# Reading a minibinder's interface with a DUF1284 protein, edit by edit

The starting design is an 86-residue helical minibinder that rests its second and third helices against a loop of its target, a DUF1284 domain-containing protein from Candidatus Glassbacteria. All structures here are computational predictions, and every outcome comes from scoring their interfaces, with nothing measured in the lab.

Target sequence: MTELLRIKPHHLLDIIRDFGAGVVHQPHPYGHAVHRIARIVKEHPETVFELTAGADSICAPCRNLVESRCTDTTTSPGREVSKESWNRTIDGRIFERLGLAEGEKISALEFCRLASLRLGDLFTLYAEVEQSKTSLRRENLERGLKEYLERANPGKR

Starting design: GNEELVEEMTRILLSVVKEEVPGEDPDPQLFRDAIELALDYFLNGEFEEIYLYIRSVVNDEFEDASIARRVASKTVYKLKKLKGLN

This is the structural model for those sequences.
């Protein structure tokens, strides 16, 4: 009865970053499901997701999703751009660095293991983003990955 | 009524957001919608819940946990004053 969940790579990284920052996800006014998916990632690290660069299980109930495309904007790269376009750029870089592809199925835990080994320099991943924002993201993501991997494998090492 | 209260609470939240993230053009409707979802917390005096809620929304919008904490703290402080002005 369990429906296969779909997730964009950057959504999974952002959830882990937020764990590292001590953020507790709450229902968002746009209606997206980040709080529900974050709970699953935290409580069930073996949950398998299908990776996508398109609309995922977080986006599906979002009011900004129209005809399978996000209609929101972002200023993350220092100017206002389509969130759909920016996210596809970032997800593409993550796919390339981790050696993963759309449609591939992977657990949250295995994704985080690959990220800890292969994600590399965040300043080149987020090259368009202000350095101070990327520095904070790196600190939180590194903390989040470390804590997540340690909790998911207690007694290892 | 509640419409006027929602408008005042939204004005407070937007003012704090603009102060903490100058140069951004925050979506007023996002923050009004956030206030509408938090209205029952406000009416019941559940300010810890408002703090957590605003923090989560602001972090999602700006991807900056420090800004999220500051906006949530300042907004809750002002909302407490709005509710308990004695």
């Amino acid at each position: 009865m369990t429906e296969l969940l779909r997730i964009k790579p950057h959504h999974l990284l952002d959830i882990i970053r937020d764990f590292g920052a001590g953020v507790v996800h709450q229902p968002h006014p746009y209606g997206h499901a980040v709080h529900r998916i974050a709970r699953i990632v935290k409580e069930h690290p073996e949950t398998v997701f299908e990776l996508t660069a398109g609309a995922d299980s977080i986006c599906a109930p979002c009011r900004n999703l129209v005809e399978s495309r996000c209609t929101d904007t972002t200023t993350s790269p220092g100017r206002e751009v389509s969130k759909e376009s920016w996210n596809r750029t970032i997800d593409g870089r993550i796919f390339e660095r981790l050696g993963l592809a759309e449609g591939e199925k992977i657990s949250a835990l295995e994704f985080c293991r690959l990220a800890s080994l292969r994600l590399g320099d965040l300043f080149t991943l987020y090259a368009e983003v202000e350095q101070s924002k990327t520095s904070l993201r790196r600190e939180n993501l590194e903390r989040g990955l470390k804590e997540y991997l340690e909790r998911a494998n207690p007694g290892k090492r | 009524g509640n419409e006027e209260l929602v408008e005042e609470m939204t004005r407070i939240l937007l003012s704090v957001v603009k102060e903490e993230v100058p140069g951004e053009d925050p979506d007023p409707q996002l923050f009004r919608d956030a206030i509408e979802l938090a209205l029952d917390y406000f009416l019941n005096g559940e300010f810890e819940e408002i703090y957590l809620y605003i923090r989560s929304v602001v972090n999602d919008e700006f991807e900056d946990a420090s800004i999220a904490r500051r906006v949530a703290s300042k907004t809750v402080y002002k909302l407490k004053k709005l509710k308990g002005l004695n």

On binder helix 2, Leu30, Asp33 and Leu37 gather around target Pro29, and Asp33 forms a salt bridge with target Arg63. Helix 3 follows the target loop, with binder Ser56 hydrogen-bonded to the backbone of target Gln26. Just beyond that helix, binder Glu63 pairs with target Arg17 and Arg137.

Every edit is to the binder. Each mutant is built on and compared with the best design so far, called the reference.

## 1. Val57→Phe

Q: What happens when a small hydrophobic side chain on helix 3 becomes aromatic?

A: Val57→Phe far outperforms the starting design in silico. Like valine, phenylalanine lies against target His28 and Pro29, but its broad face probably covers their rings better. Hydrogen bonds appear from binder Tyr53 to the backbone of target Pro27 and from binder Glu61 to target His28. Meanwhile, binder Arg55 loses its bond to target Gly22, and binder Glu63 its salt bridge to target Arg17. This mutant becomes the reference.

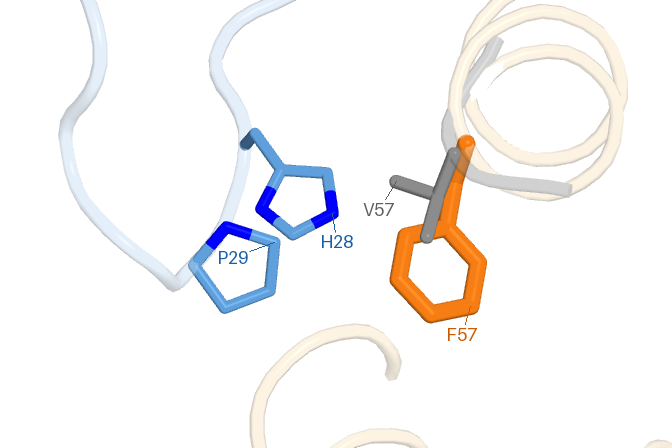
Val57→Phe beside target His28 and Pro29, with the old side chain in gray, the new one in orange and target residues in blue. Throughout, dashed lines are the polar contacts of just the one model drawn; the text counts only contacts that most of the models share.

## 2. Tyr53→Leu

Q: Can leucine stand in for tyrosine on helix 3?

A: On its own, Tyr53→Leu is expected to hurt badly. Tyrosine rests on target Gln26 and hydrogen-bonds to the backbone of target Pro27, whereas leucine only grazes Gln26. The binder shifts, and its Asp60 loses a hydrogen bond to target His32. In this setting, nothing seems to make up for the lost contacts.

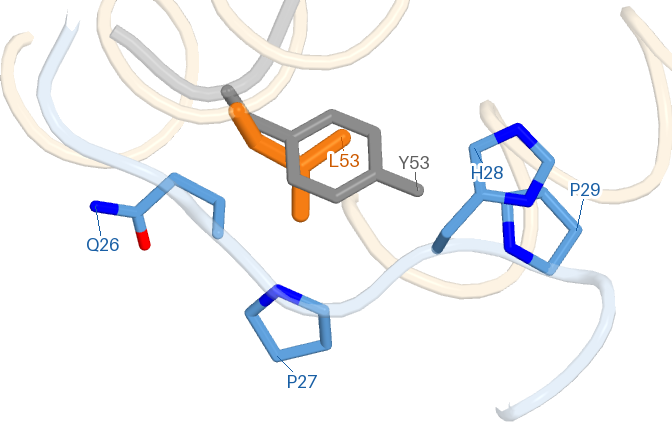
Tyr53→Leu beside the target loop from Gln26 to Pro29.

## 3. Glu63→Val

Q: What does removing a charge just past helix 3 do?

A: Glu63→Val is inferior by the score. Glutamate sits near the like charge of target Asp14, but it also makes a salt bridge with target Arg137 and a hydrogen bond with target Ser76. Valine merely brushes target Arg17 and Arg137, and binder Asp60 lets go of target His32. The glutamate's polar partners apparently outweigh any repulsion.

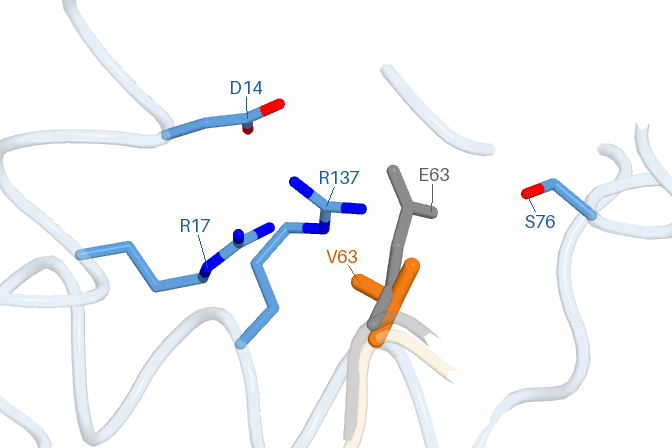
Glu63→Val among target Asp14, Arg17, Ser76 and Arg137.

## 4. Arg69→Met

Q: How does an uncharged side chain fare in place of this helix 4 arginine?

A: Arg69→Met comes out about level with the reference and is not kept. Arginine only skims target Ala21, and methionine finds no lasting contact, so little seems to be at stake.

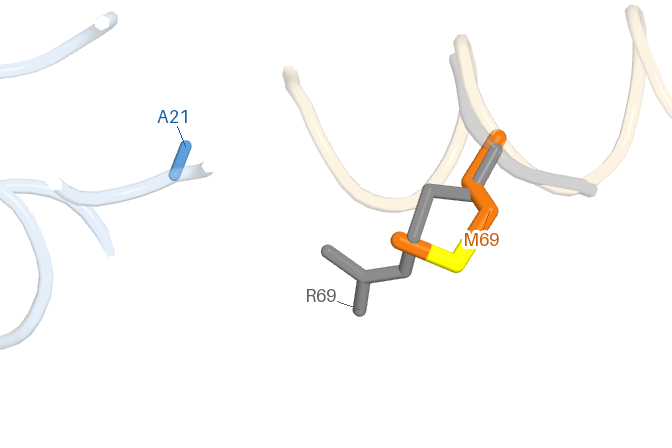
Arg69→Met near target Ala21.

## 5. Ser56→Asn

Q: What if a serine on helix 3 grows but stays polar?

A: Ser56→Asn underperforms severely in silico. Serine nestles against target His25 and Gln26 and hydrogen-bonds to the latter's backbone. With asparagine, the binder cannot be placed reliably. A plausible reading is that such a close approach leaves no room for an amide.

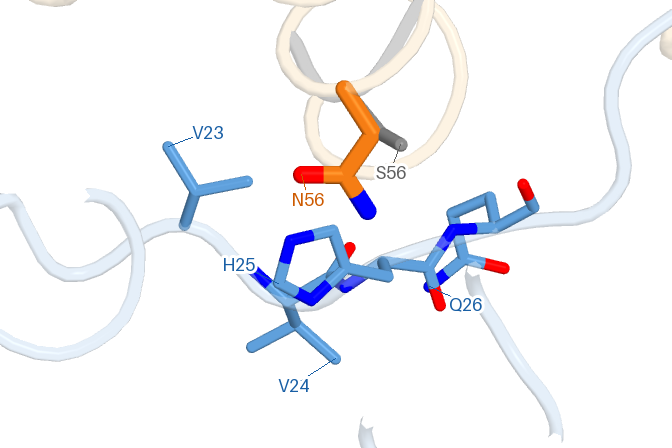
Ser56→Asn overlaid on the reference pose, beside target Val23 to Gln26.

## 6. Leu30→Ala

Q: What follows from trimming a leucine on helix 2?

A: Leu30→Ala is far inferior by the score. Leucine spans target Pro29 and Tyr30, while alanine reaches only Tyr30. The lost hydrophobic cover over the proline is the likely cost.

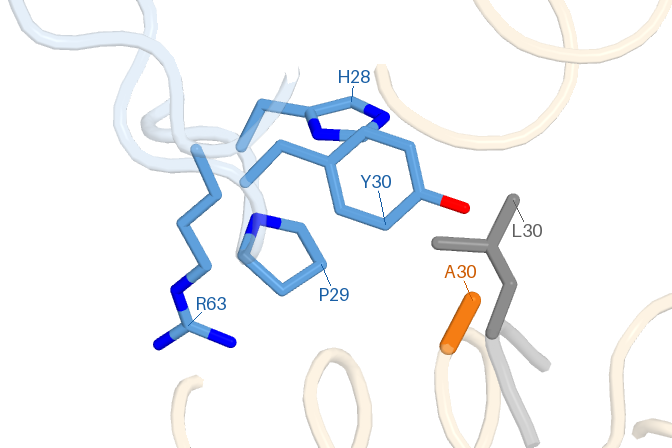
Leu30→Ala with target His28, Pro29, Tyr30 and Arg63.

## 7. Glu61→Tyr

Q: Does swapping an acid for an aromatic ring on helix 3 matter?

A: Glu61→Tyr is expected to make little difference, and the reference stays. Glutamate's hydrogen bond to target His28 disappears, tyrosine settles on no partner, and binder Asp60 loses its bond to target His32. These bonds appear dispensable, perhaps because water can replace them.

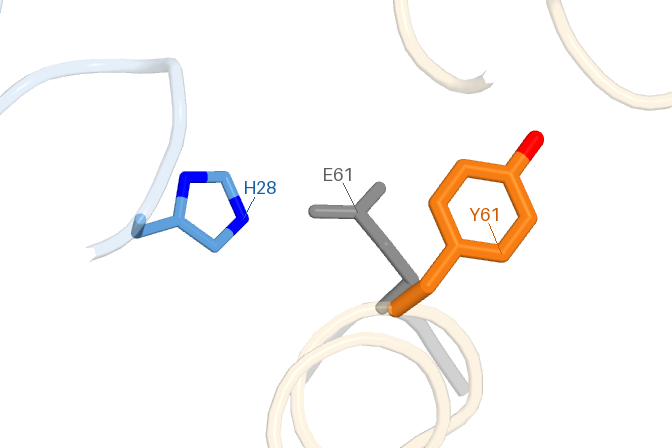
Glu61→Tyr near target His28.

## 8. Leu37→Trp + Phe57→Met + Asp64→Tyr

Q: What happens when two positions gain aromatic side chains and another loses one?

A: Leu37→Trp + Phe57→Met + Asp64→Tyr underperforms by a wide margin in silico, leaving no trustworthy pose. In the reference, binder Leu37 and Phe57 both meet target Pro29, and binder Asp64 lightly touches target Leu136. Disturbed packing around the proline could be responsible, but no single edit can be blamed.

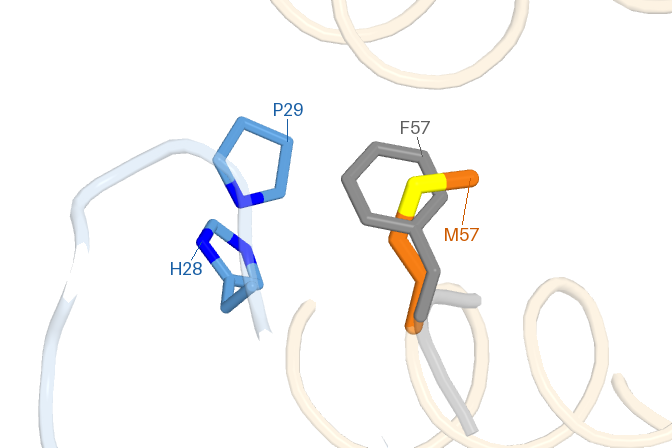
Phe57→Met overlaid on the reference pose, beside target His28 and Pro29.

## 9. Leu30→Trp + Tyr53→Asn + Phe57→Val

Q: How does the design respond to more bulk on helix 2 and less on helix 3?

A: Leu30→Trp + Tyr53→Asn + Phe57→Val is expected to hurt greatly. The edits replace side chains that line the target loop from Gln26 to Tyr30, and the binder's position becomes uncertain. Returning to valine presumably gives up the earlier gain, though the effects cannot be separated.

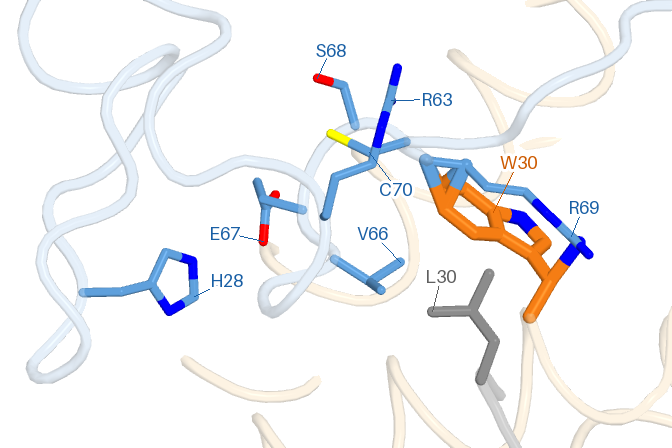
Leu30→Trp with target His28, Arg63 and the stretch from Val66 to Cys70.

## 10. Tyr53→Trp + Arg55→Phe + Ala65→Ile

Q: What comes of making helices 3 and 4 more hydrophobic?

A: By the score, Tyr53→Trp + Arg55→Phe + Ala65→Ile is much inferior, and no dependable pose emerges. In the reference, binder Tyr53 and Arg55 hydrogen-bond to the target backbone at Pro27 and Ala21 respectively, while binder Ala65 just reaches target Ala21, Leu136 and Asn140. Lost bonds, added bulk or both may be at work.

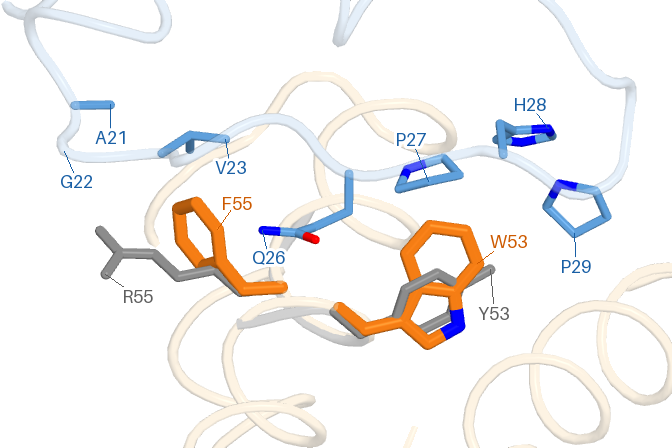
Tyr53→Trp + Arg55→Phe overlaid on the reference pose, beside target Ala21 to Val23 and Gln26 to Pro29.

## 11. Phe57→Gln

Q: Can a polar amide take the place of the phenyl ring?

A: Phe57→Gln underperforms heavily in silico. Without the ring against target His28 and Pro29, the prediction finds no convincing placement. Since even valine supports a pose in the starting design, this spot seems to want a hydrophobic surface.

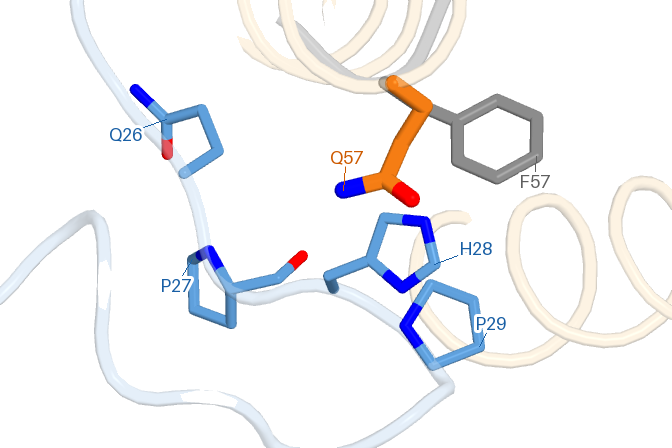
Phe57→Gln overlaid on the reference pose, beside target Gln26 to Pro29.

## 12. Leu30→Ser

Q: How does a small polar residue do at binder position 30?

A: Leu30→Ser is expected to hurt a great deal. Like alanine, serine keeps the contact with target Tyr30 and loses the one with target Pro29. The shared pattern suggests that leucine's reach is what matters.

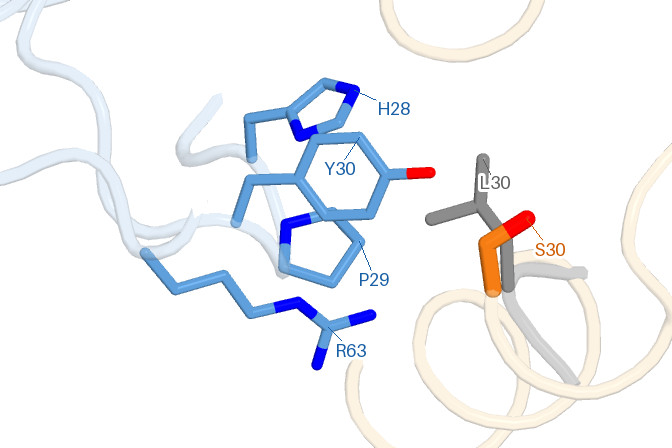
Leu30→Ser with target His28, Pro29, Tyr30 and Arg63.

## 13. Arg69→Glu

Q: What does reversing a charge on helix 4 do?

A: Arg69→Glu roughly ties with the reference in silico and is set aside. As with methionine, the faint contact with target Ala21 goes and nothing replaces it. The interface seems indifferent to charge here.

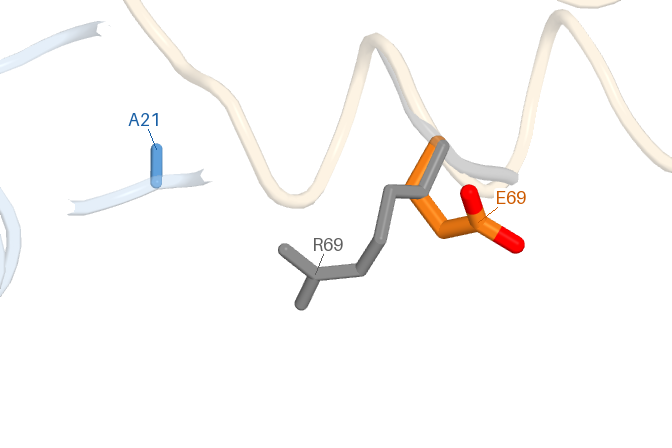
Arg69→Glu near target Ala21.

## 14. Glu36→Lys + Tyr53→Leu + Asn86→Arg

Q: What if leucine at binder position 53 arrives with two new basic residues?

A: Glu36→Lys + Tyr53→Leu + Asn86→Arg is superior by the score, and all three edits join Phe57 in the reference. Leucine again gives up tyrosine's hydrogen bond and only grazes target Gln26 and Pro27, and binder Asp60 loses its bond to target His32. This time, however, new packing appears: binder Ala34, Leu37 and Leu52 meet target Pro29, His28 and Gln26 respectively.

That closer fit may offset an edit that is very costly alone. Binder positions 36 and 86 have no stable contact with the target before or after, so the contacts do not explain their role.

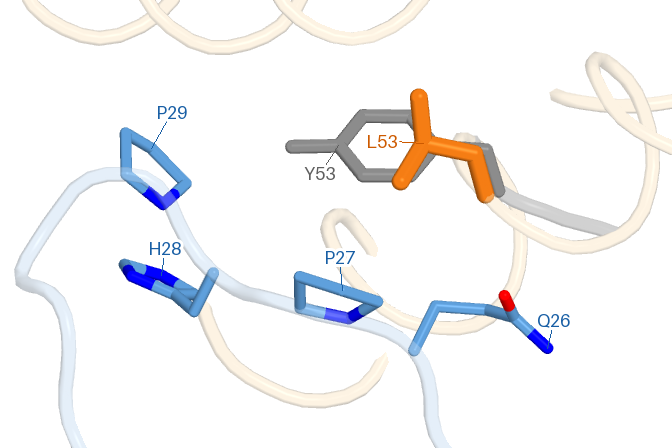
Tyr53→Leu beside target Gln26, Pro27, His28 and Pro29.

## 15. Asp60→Ser

Q: What happens when an aspartate on helix 3 becomes smaller and neutral?

A: Asp60→Ser outperforms the reference in silico and is carried forward. Aspartate presses against target His28 and hydrogen-bonds to it, whereas serine hardly reaches it. No new contact accounts for the gain. One possibility is that partly burying a charge costs more than the bond returns.

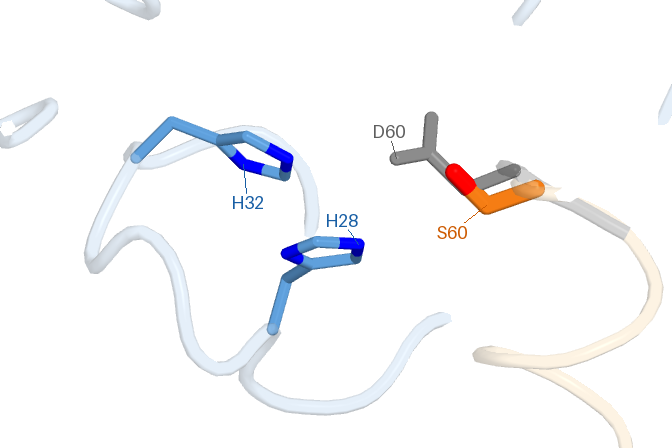
Asp60→Ser beside target His28 and His32.

## 16. Asp33→Glu

Q: Does the length of this acid on helix 2 matter?

A: Asp33→Glu is about equal by the score, so aspartate stays. Either acid leans on target Pro29 and forms a salt bridge with target Arg63, whose flexible side chain can probably adapt to both.

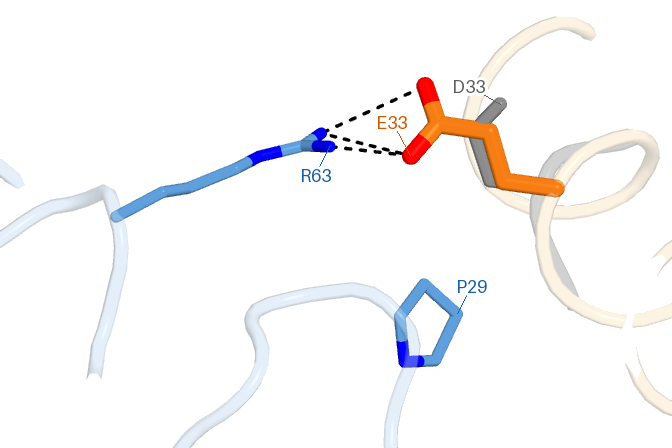
Asp33→Glu beside target Pro29 and Arg63.

## 17. Ala34→Val + Leu53→Ala + Arg69→Glu

Q: What comes of enlarging one side chain, shrinking another and reversing a charge?

A: Ala34→Val + Leu53→Ala + Arg69→Glu is expected to hurt and is not kept. Valine meets target Pro29 just as alanine does, binder Ala53 retains only a glancing contact with target Gln26, and binder Leu37 comes away from target His28. Binder position 69 stays clear of the target and its edit is neutral in mutant 13, so suspicion falls on the other two.

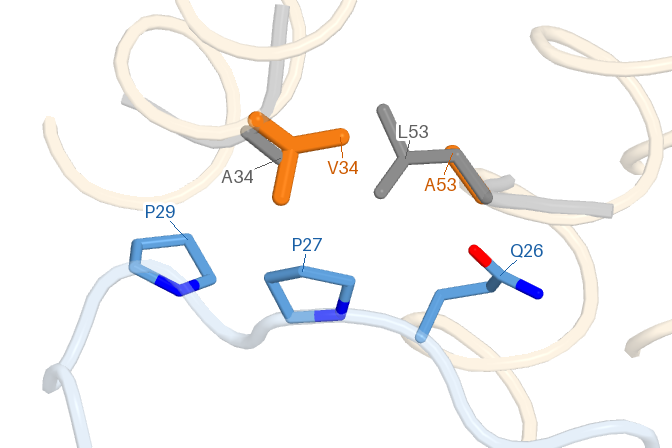
Ala34→Val + Leu53→Ala with target Gln26, Pro27 and Pro29.

## What this target wants from a binder

The best design overall is mutant 15, which carries Glu36→Lys + Tyr53→Leu + Val57→Phe + Asp60→Ser + Asn86→Arg. It far outperforms the starting design in silico, and its interface is predicted with confidence.

Final design: GNEELVEEMTRILLSVVKEEVPGEDPDPQLFRDAIKLALDYFLNGEFEEIYLLIRSFVNSEFEDASIARRVASKTVYKLKKLKGLR

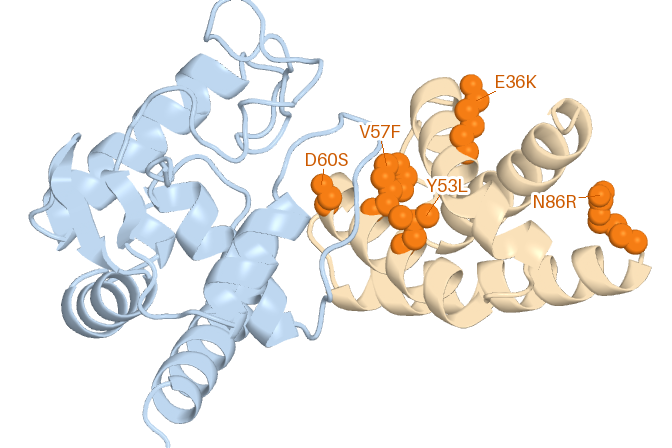
The final complex, with the target in pale blue, the binder in pale orange and side chains that differ from the start as orange spheres.

Above all, the predictions favor hydrophobic cover over target His28, Pro29 and Tyr30. On the binder, that means phenylalanine at 57 and leucine's reach at 30, with Ala34 and Leu37 completing the patch. They also favor a small serine at binder position 56, bonded to the backbone of target Gln26.

Around that core, binder acids meet target arginines: Glu63 pairs with target Arg17 and Arg137, and either acid at binder position 33 pairs with target Arg63. Binder Arg55 hydrogen-bonds to the target backbone at Ala21 and Gly22, and binder Asn59 to target Asp18, though neither is tested alone. Other hydrogen bonds look expendable, since serine beats aspartate at binder position 60 and position 61 accepts tyrosine. Binder position 69 tolerates either charge or none.

The predictions argue against shrinking binder Leu30, making position 57 polar, enlarging Ser56 or trading Glu63 for a hydrophobic residue, and every combination that adds a tryptophan fares poorly. Binder position 53 depends on context: leucine is strongly disfavored alone, yet favored together with Lys36 and Arg86.